# Reshaping a nanobody against a stress-response A/B barrel protein

The target is a stress-response A/B barrel domain-containing protein from leotiomyceta: MAPITRVTMIKLREEDIDMALKGFETFAKTQTKEGKPYILSMEAGPARGSVRDQGYTFVTKSVFTCVDDQKFYEDKCPAHQEYKTFLKENTSGVSGLISVNFEPSCSFSI

The starting nanobody is: QVQLQESGGGLVQPGGSLRLSCAASGTTISFFARGWYRQAPGKERELVASILYLGSTYYAESVEGRFTISRDNVKNTLYLQMNSLKPEDTAMYYCRDFFDDSWGQGTQVTVSS

Backbone model:
């Protein structure tokens, strides 16, 4: 089975980024499927800014073992659902969101 | 930075019950996610139960059906009701706030004849 990478970019106000980060870290510590952590890696951070960032200010990256786990993340994962509600209730709001899932076809590292 | 204080530990006979409490102060959020861990001598600290922002719960298999995690958001307090206690439940019990990544100092639970 091939791993699935999900990248999510979010438009948050600058003052909300630290709250979103702490919420994501909490989500990472509490995510489970059938009582066990299932997400292979999780990263998040503020966007560093560029002329092509389209106003996105916060980025997450998550890696799943397979498509079934990625679908569980979207549809049923309690920690993910809690994180989405946390953002809605504890920031001034998410004014834009793009999520992309892909299977890496090319990889290189030094 | 949240401050956590556990209480309610003690010595109890097998089959008995205890209720642990963890009072929190100093947080800007009433509650996001908290849990109870335990550490027996010579063992790693293990997650026993957790409760999330919307009330979803998790229990370790070894305690499921015997322990109940709950919270009181007005008092900012986390609870662990422990029933049908066994000698293998003997451990130092710790409260954790996952959002601030903070731990209490622990409360000892000893289950012994």
């Amino acid at each position: 089975m091939a791993p699935i990478t999900r990248v999510t970019m979010i438009k948050l106000r600058e003052e909300d980024i630290d709250m979103a980060l702490k919420g994501f870290e909490t989500f990472a510590k509490t995510q489970t499927k059938e009582g066990k952590p299932y997400i292979l890696s999780m990263e998040a951070g503020p966007a560093r800014g560029s002329v092509r960032d389209q106003g996105y200010t916060f980025v997450t990256k998550s890696v799943f073992t397979c498509v079934d786990d990625q679908k569980f993340y979207e549809d049923k994962c309690p920690a993910h659902q809690e994180y989405k509600t946390f953002l809605k209730e504890n920031t001034s709001g998410v004014s834009g969101l793009i999520s992309v899932n892909f299977e890496p076809s090319c990889s290189f590292s030094i | 930075q949240v401050q956590l204080q556990e209480s309610g530990g003690g010595l109890v006979q097998p089959g008995g019950s205890l209720r642990l409490s963890c009072a929190a102060s100093g947080t800007t959020i009433s509650f996001f996610a908290r849990g109870w861990y335990r550490q027996a001598p010579g063992k790693e600290r293990e997650l026993v139960a957790s409760i999330l922002y919307l009330g979803s719960t998790y229990y370790a298999e070894s305690v499921e059906g015997r322990f109940t995690i709950s919270r009181d958001n007005v008092k900012n307090t986390l609870y662990l009701q422990m029933n049908s206690l066994k000698p293998e439940d003997t451990a130092m019990y710790y409260c954790r706030d996952f959002f601030d990544d903070s731990w209490g100092q622990g409360t000892q639970v000893t289950v012994s004849s």

The site is mostly helical, running from target Met19 to Thr30 and around Glu82 and Phe86, with a loop alongside. Nothing here is measured: structures and binding outcomes alike are computed. Each chain is numbered sequentially, without antibody conventions. Swaps always alter the binder, and each mutant is built on the current lead, the best design so far.

## 1. Y53S/L54Q

Is Y53S/L54Q expected to bind less well than the starting design? Yes, its predicted binding is far weaker. In CDR2, Tyr53 packs against target Glu82, Thr85, Phe86 and Glu89 and hydrogen-bonds to Glu89 and Asn90, while Leu54 covers Glu82 and Thr85. The mutant has no reliable docked position, perhaps because so much packing goes at once.

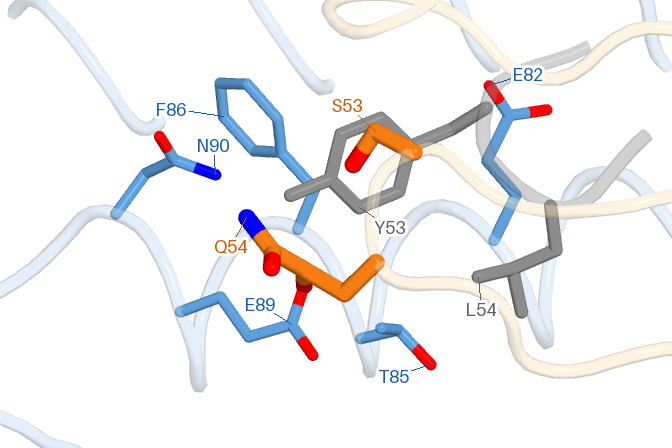
Y53S/L54Q near target Glu82, Thr85 and Phe86, with old side chains gray, new ones orange and target residues blue. In every panel, a dashed line is a polar contact in that particular model; the description keeps to bonds found in a majority of the models.

## 2. A33P/Y53S/Y58S

Does A33P/Y53S/Y58S make a better binder? Yes, by prediction, and it becomes the current lead. In CDR1, Pro33 rests against target Thr26, which alanine only grazed. Ser53 trades tyrosine's broad contacts for a side-chain hydrogen bond to target Glu82. Ser58 hydrogen-bonds to target Thr32, whereas Tyr58 leaned on Gly35.

Binder Leu52 and Ser56 also reach target Pro78, while binder Phe32 loses its contacts. Smaller side chains may let CDR2 settle differently, but no single swap can be credited.

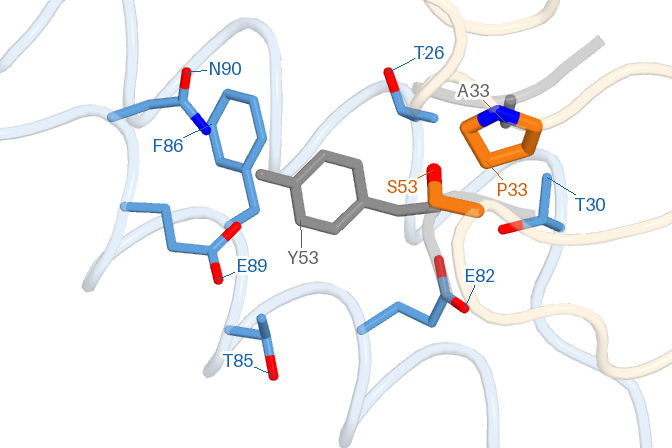
Y53S and A33P with target Thr26, Thr30, Glu82 and Phe86.

## 3. L52H/F98L

What outcome is expected for L52H/F98L? Binding is likely much impaired, with no dependable pose. Binder Leu52 bridges target Thr30, Pro78, Ala79 and Glu82, a largely nonpolar patch that may suit histidine poorly. In CDR3, Phe98 lies against target Lys29 and Thr30, and leucine lacks its flat face.

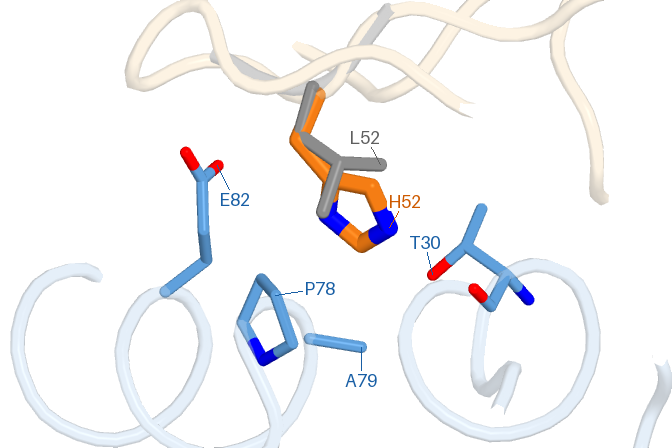
L52H overlaid on the lead's pose, with target Thr30, Pro78, Ala79 and Glu82.

## 4. S53K/S58R

What is S53K/S58R predicted to do to binding? Probably diminish it sharply, leaving the docking uncertain. The two serines hydrogen-bond to target Glu82 and Thr32, respectively. Lysine might seem a natural partner for glutamate, but long, charged side chains may not fit these close contacts.

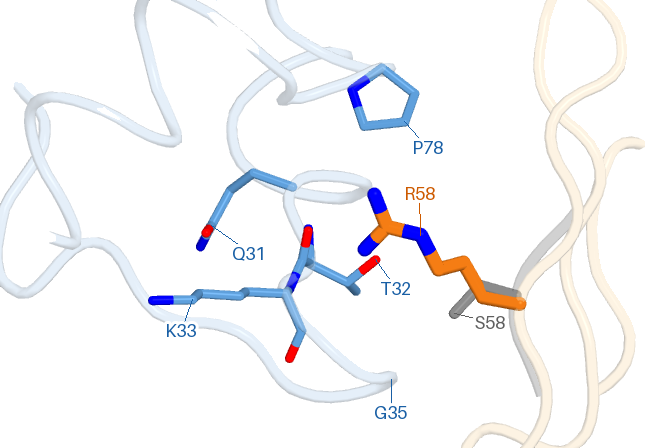
S58R overlaid on the lead's pose, near target Thr32, Lys33 and Gly35.

## 5. I29V/F98Y

Is I29V/F98Y positive, negative or null for predicted affinity? Strongly negative, most likely, and no trustworthy pose emerges. Binder Ile29 has no stable target contact in the current lead. Suspicion therefore falls on the hydroxyl added to Phe98 beside target Lys29 and Thr30, though neither swap is tested alone.

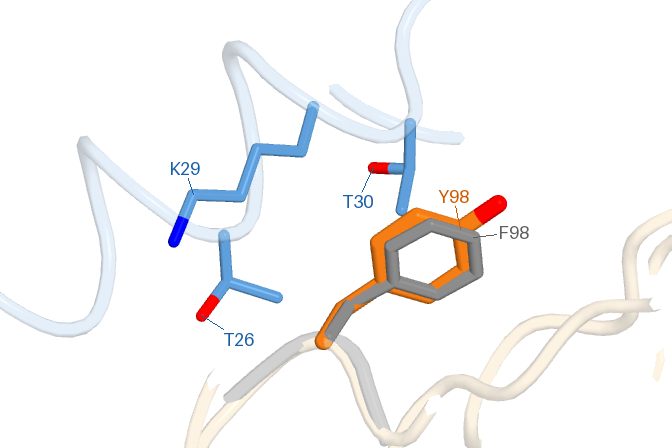
F98Y with target Thr26, Lys29 and Thr30.

## 6. L52S/F99H

Is L52S/F99H expected to bind less well than the current lead? Yes, its modelled binding is much weaker, without a convincing complex. Serine removes most of Leu52's bridging bulk. In CDR3, Phe99 packs against target Lys22 and Phe86, and the smaller, polar histidine probably covers them less well.

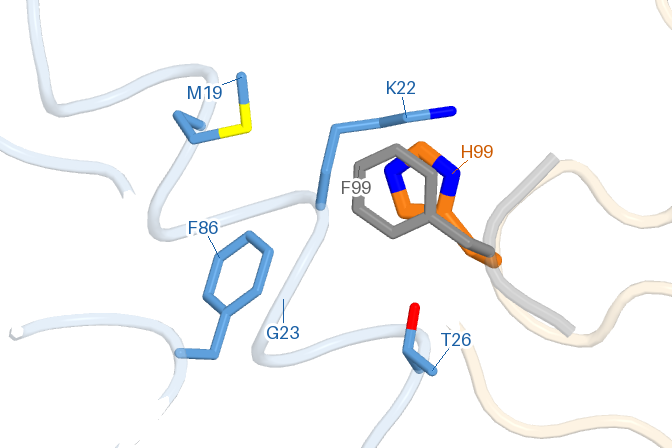
F99H overlaid on the lead's pose, near target Lys22, Thr26 and Phe86.

## 7. S53K/F98S

Is S53K/F98S a better binder? No, it is predicted to be far worse and cannot be placed reliably. Lysine replaces the serine bonded to target Glu82, while Ser98 has no ring to lay against target Lys29 and Thr30. Either change could be responsible.

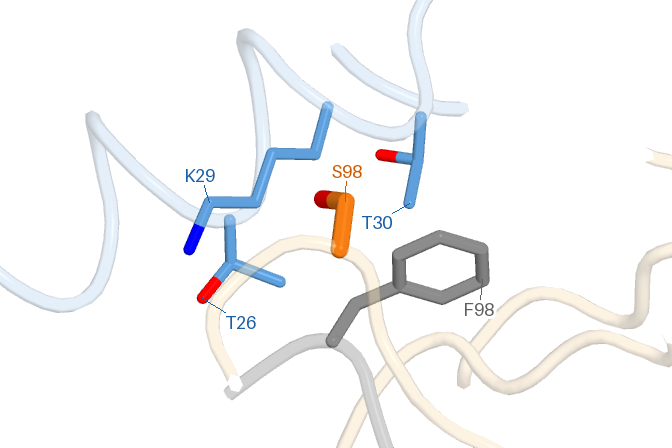
F98S overlaid on the lead's pose, with target Thr26, Lys29 and Thr30.

## 8. L52G/Y59W

How should L52G/Y59W compare with the current lead? Binding is expected to be severely impaired, with the pose unresolved. Binder Tyr59 only brushes target Gly35. The likelier cause is glycine, which removes the whole side chain linking target Thr30 to Pro78, Ala79 and Glu82.

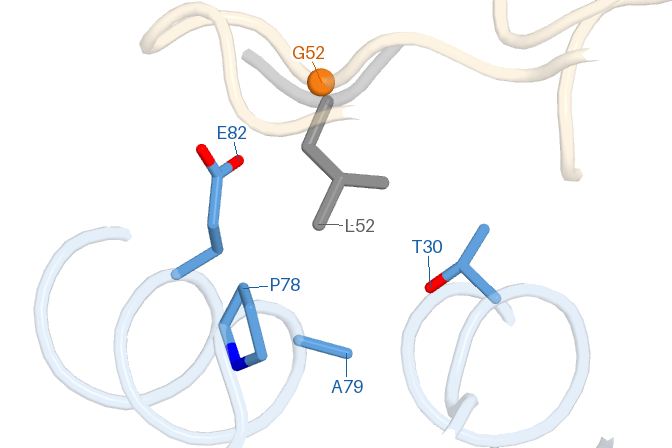
L52G overlaid on the lead's pose, with target Thr30, Pro78, Ala79 and Glu82.

## 9. F32P/L54Q

What is F32P/L54Q likely to do? Enhance predicted binding, so both swaps join the current lead. Binder position 32 makes no lasting contact before or after. Gln54 only skims target Glu82 and Thr85, where leucine packed against Glu82 and made a backbone hydrogen bond.

These contacts do not explain the gain, though proline may stiffen CDR1. Y53S and L54Q, unfavorable together in the first mutant, now coexist, so their surroundings seem to matter.

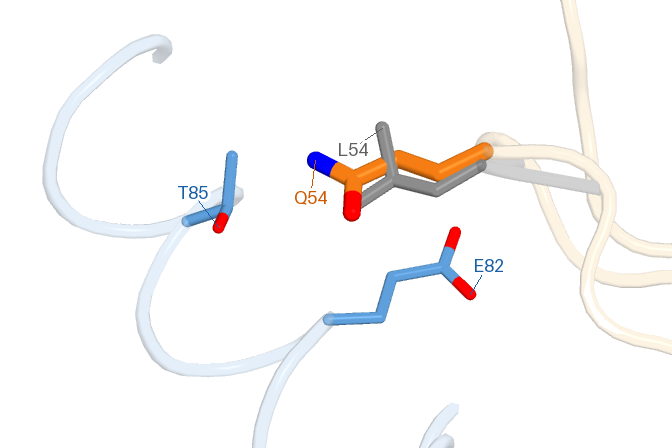
L54Q with target Glu82 and Thr85.

## 10. I29T/S30K

How does I29T/S30K rate for predicted affinity? Positive, most likely, and it becomes the current lead. Neither CDR1 position touches the target consistently, before or after. Elsewhere, binder Gln54 gains a hydrogen bond to target Thr85, which suggests an indirect benefit.

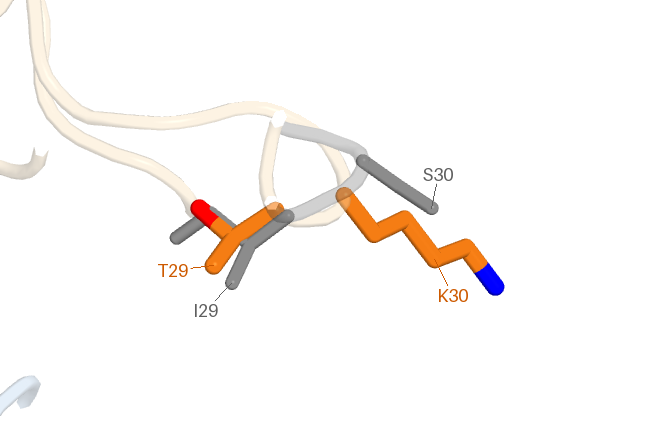
I29T/S30K, with no target residue close enough to draw.

## 11. Q54L/F98Y

Is Q54L/F98Y expected to bind less well than the current lead? Yes, its computed binding is far weaker. Leu54 keeps the contacts with target Glu82 but cannot make glutamine's hydrogen bond to Thr85. Tyr98 still packs against target Lys29 and Thr30. The lost bond may contribute, as may a cost of tyrosine's hydroxyl that the contacts do not reveal.

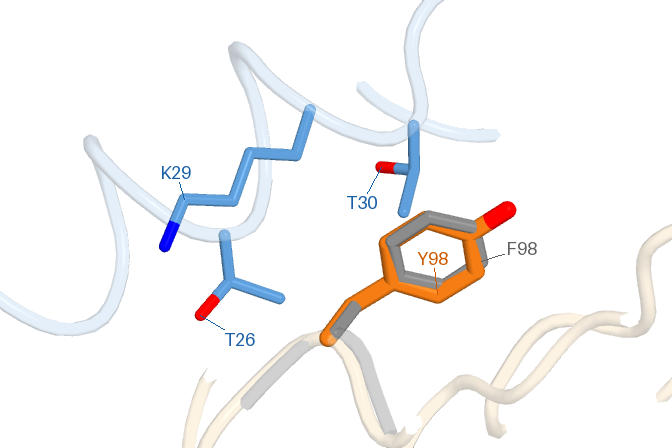
F98Y beside target Thr26, Lys29 and Thr30.

## 12. S53K/F99I

Does S53K/F99I improve the binder? No, the prediction is much worse, with no credible docking. Binder Phe99 now spans target Lys22, Thr26 and Phe86. Isoleucine is hydrophobic too, but may lack the shape to do so, and Lys53 may separately crowd target Glu82.

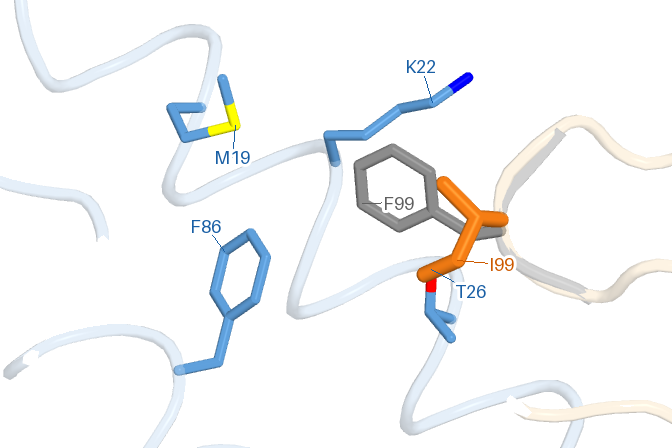
F99I overlaid on the lead's pose, near target Lys22, Thr26 and Phe86.

## 13. L52V/S53L/F98D

What is expected of L52V/S53L/F98D? Predicted binding is greatly impaired, and the pose is uncertain. Valine shortens Leu52's reach toward target Thr30 and Pro78, while Leu53 adds nonpolar bulk beside target Glu82. Asp98 could in principle pair with target Lys29, but sacrifices the ring packing there.

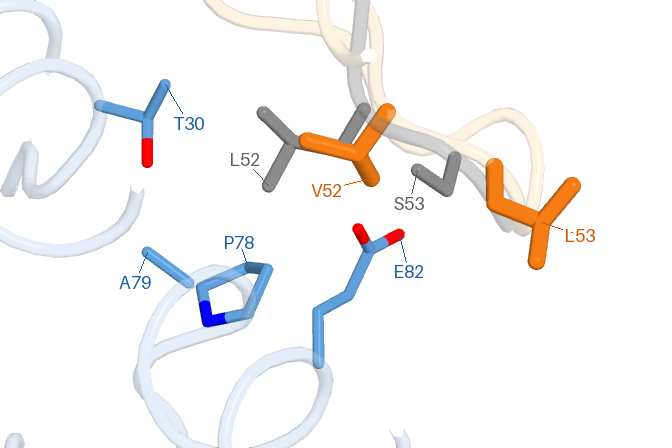
L52V/S53L overlaid on the lead's pose, with target Thr30, Pro78, Ala79 and Glu82.

## 14. S53E/S56A/F99Q

What would S53E/S56A/F99Q do to modelled binding? Likely diminish it greatly. Glu53 keeps the backbone hydrogen bond to target Glu82 but brings two negative charges together. Gln99 loses target Lys22 and Phe86 and merely grazes Thr26, and binder Gln54 loses its bond to target Thr85. Ala56 still meets target Pro78, making it the least obvious cause.

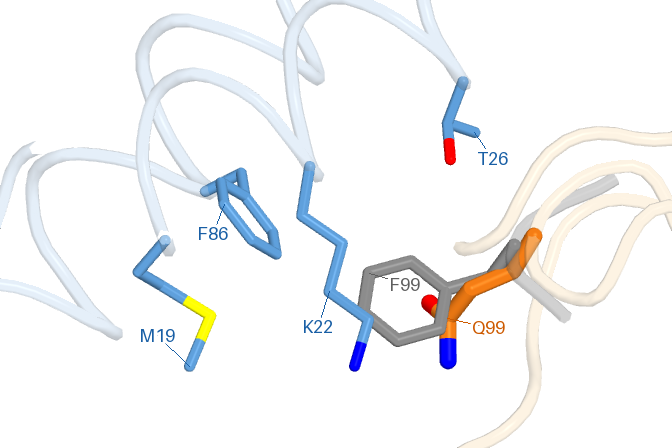
F99Q with target Met19, Lys22, Thr26 and Phe86.

## 15. S56Y/S58G

Is S56Y/S58G positive, negative or null for predicted affinity? Negative, most likely. Tyr56 packs against target Pro78 as serine did, finding no new partner. Gly58 has no hydroxyl and loses the hydrogen bond to target Thr32, a plausible source of the decline.

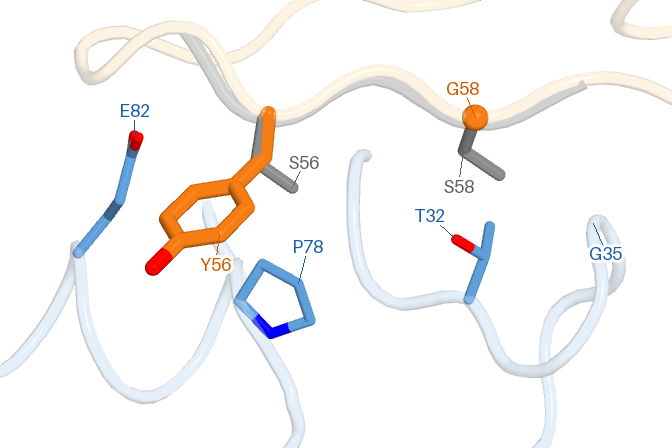
S56Y/S58G with target Thr32, Gly35, Pro78 and Glu82.

## 16. S58N/F98Y/F99H

Is S58N/F98Y/F99H expected to bind less well than the current lead? Yes, its predicted binding is far weaker. Asn58 keeps the bond to target Thr32, packs against it and adds a bond to the Gly35 backbone. Tyr98 retains target Lys29 and Thr30. His99 holds target Lys22 but loses Thr26 and Phe86, suggesting that extra polar contact does not offset more polar CDR3 rings.

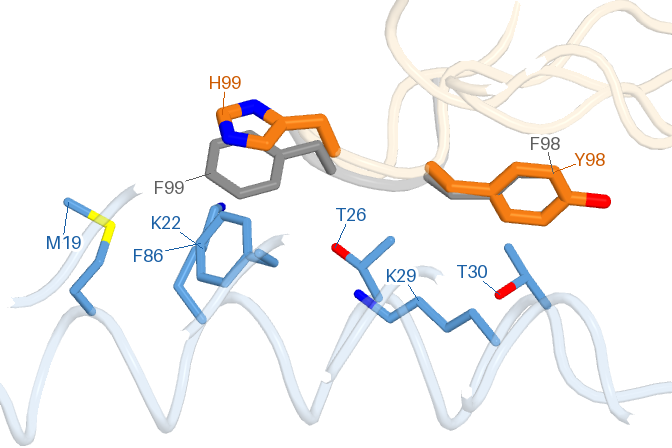
F99H and F98Y near target Lys22, Thr26, Lys29, Thr30 and Phe86.

## 17. Y59H/F98T

Does Y59H/F98T make a better binder? No, a far worse one is predicted, with no well-defined pose. Binder Tyr59 has only a glancing contact with target Gly35, so the likelier problem is small, polar Thr98 replacing the ring against target Lys29 and Thr30.

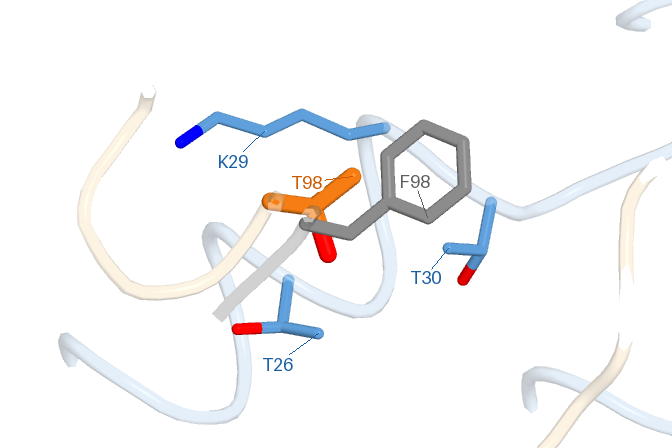
F98T overlaid on the lead's pose, with target Thr26, Lys29 and Thr30.

## What does this target want from a binder?

The best design is mutant 10, carrying I29T/S30K/F32P/A33P/Y53S/L54Q/Y58S: QVQLQESGGGLVQPGGSLRLSCAASGTTTKFPPRGWYRQAPGKERELVASILSQGSTSYAESVEGRFTISRDNVKNTLYLQMNSLKPEDTAMYYCRDFFDDSWGQGTQVTVSS

It is predicted to bind far better than the start, with a confidently modelled interface.

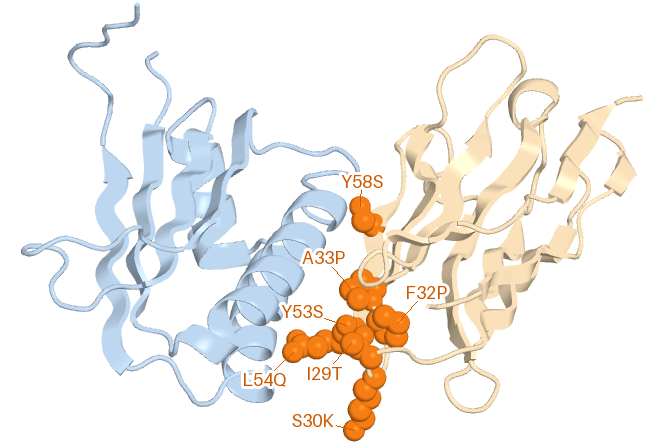
The final complex, target pale blue and binder pale orange, with side chains that differ from the start as orange spheres.

The predictions favor three hydrophobic binder anchors: Leu52 between target Thr30 and the Pro78–Glu82 stretch, Phe98 against Lys29 and Thr30, and Phe99 across Lys22, Thr26 and Phe86. Every mutant altering one fares far worse, although always alongside other swaps.

Around them, the predictions favor neutral, polar CDR2 residues: Ser53 at target Glu82, Gln54 bonding to Thr85, Ser56 against Pro78 and Ser58 bonding to Thr32. Binder Pro33 adds packing on target Thr26, and binder Asp101, never varied, forms a salt bridge with target Lys29. The predictions disfavor charge at binder position 53, losing the hydrogen bond at 58, and making any anchor smaller or more polar.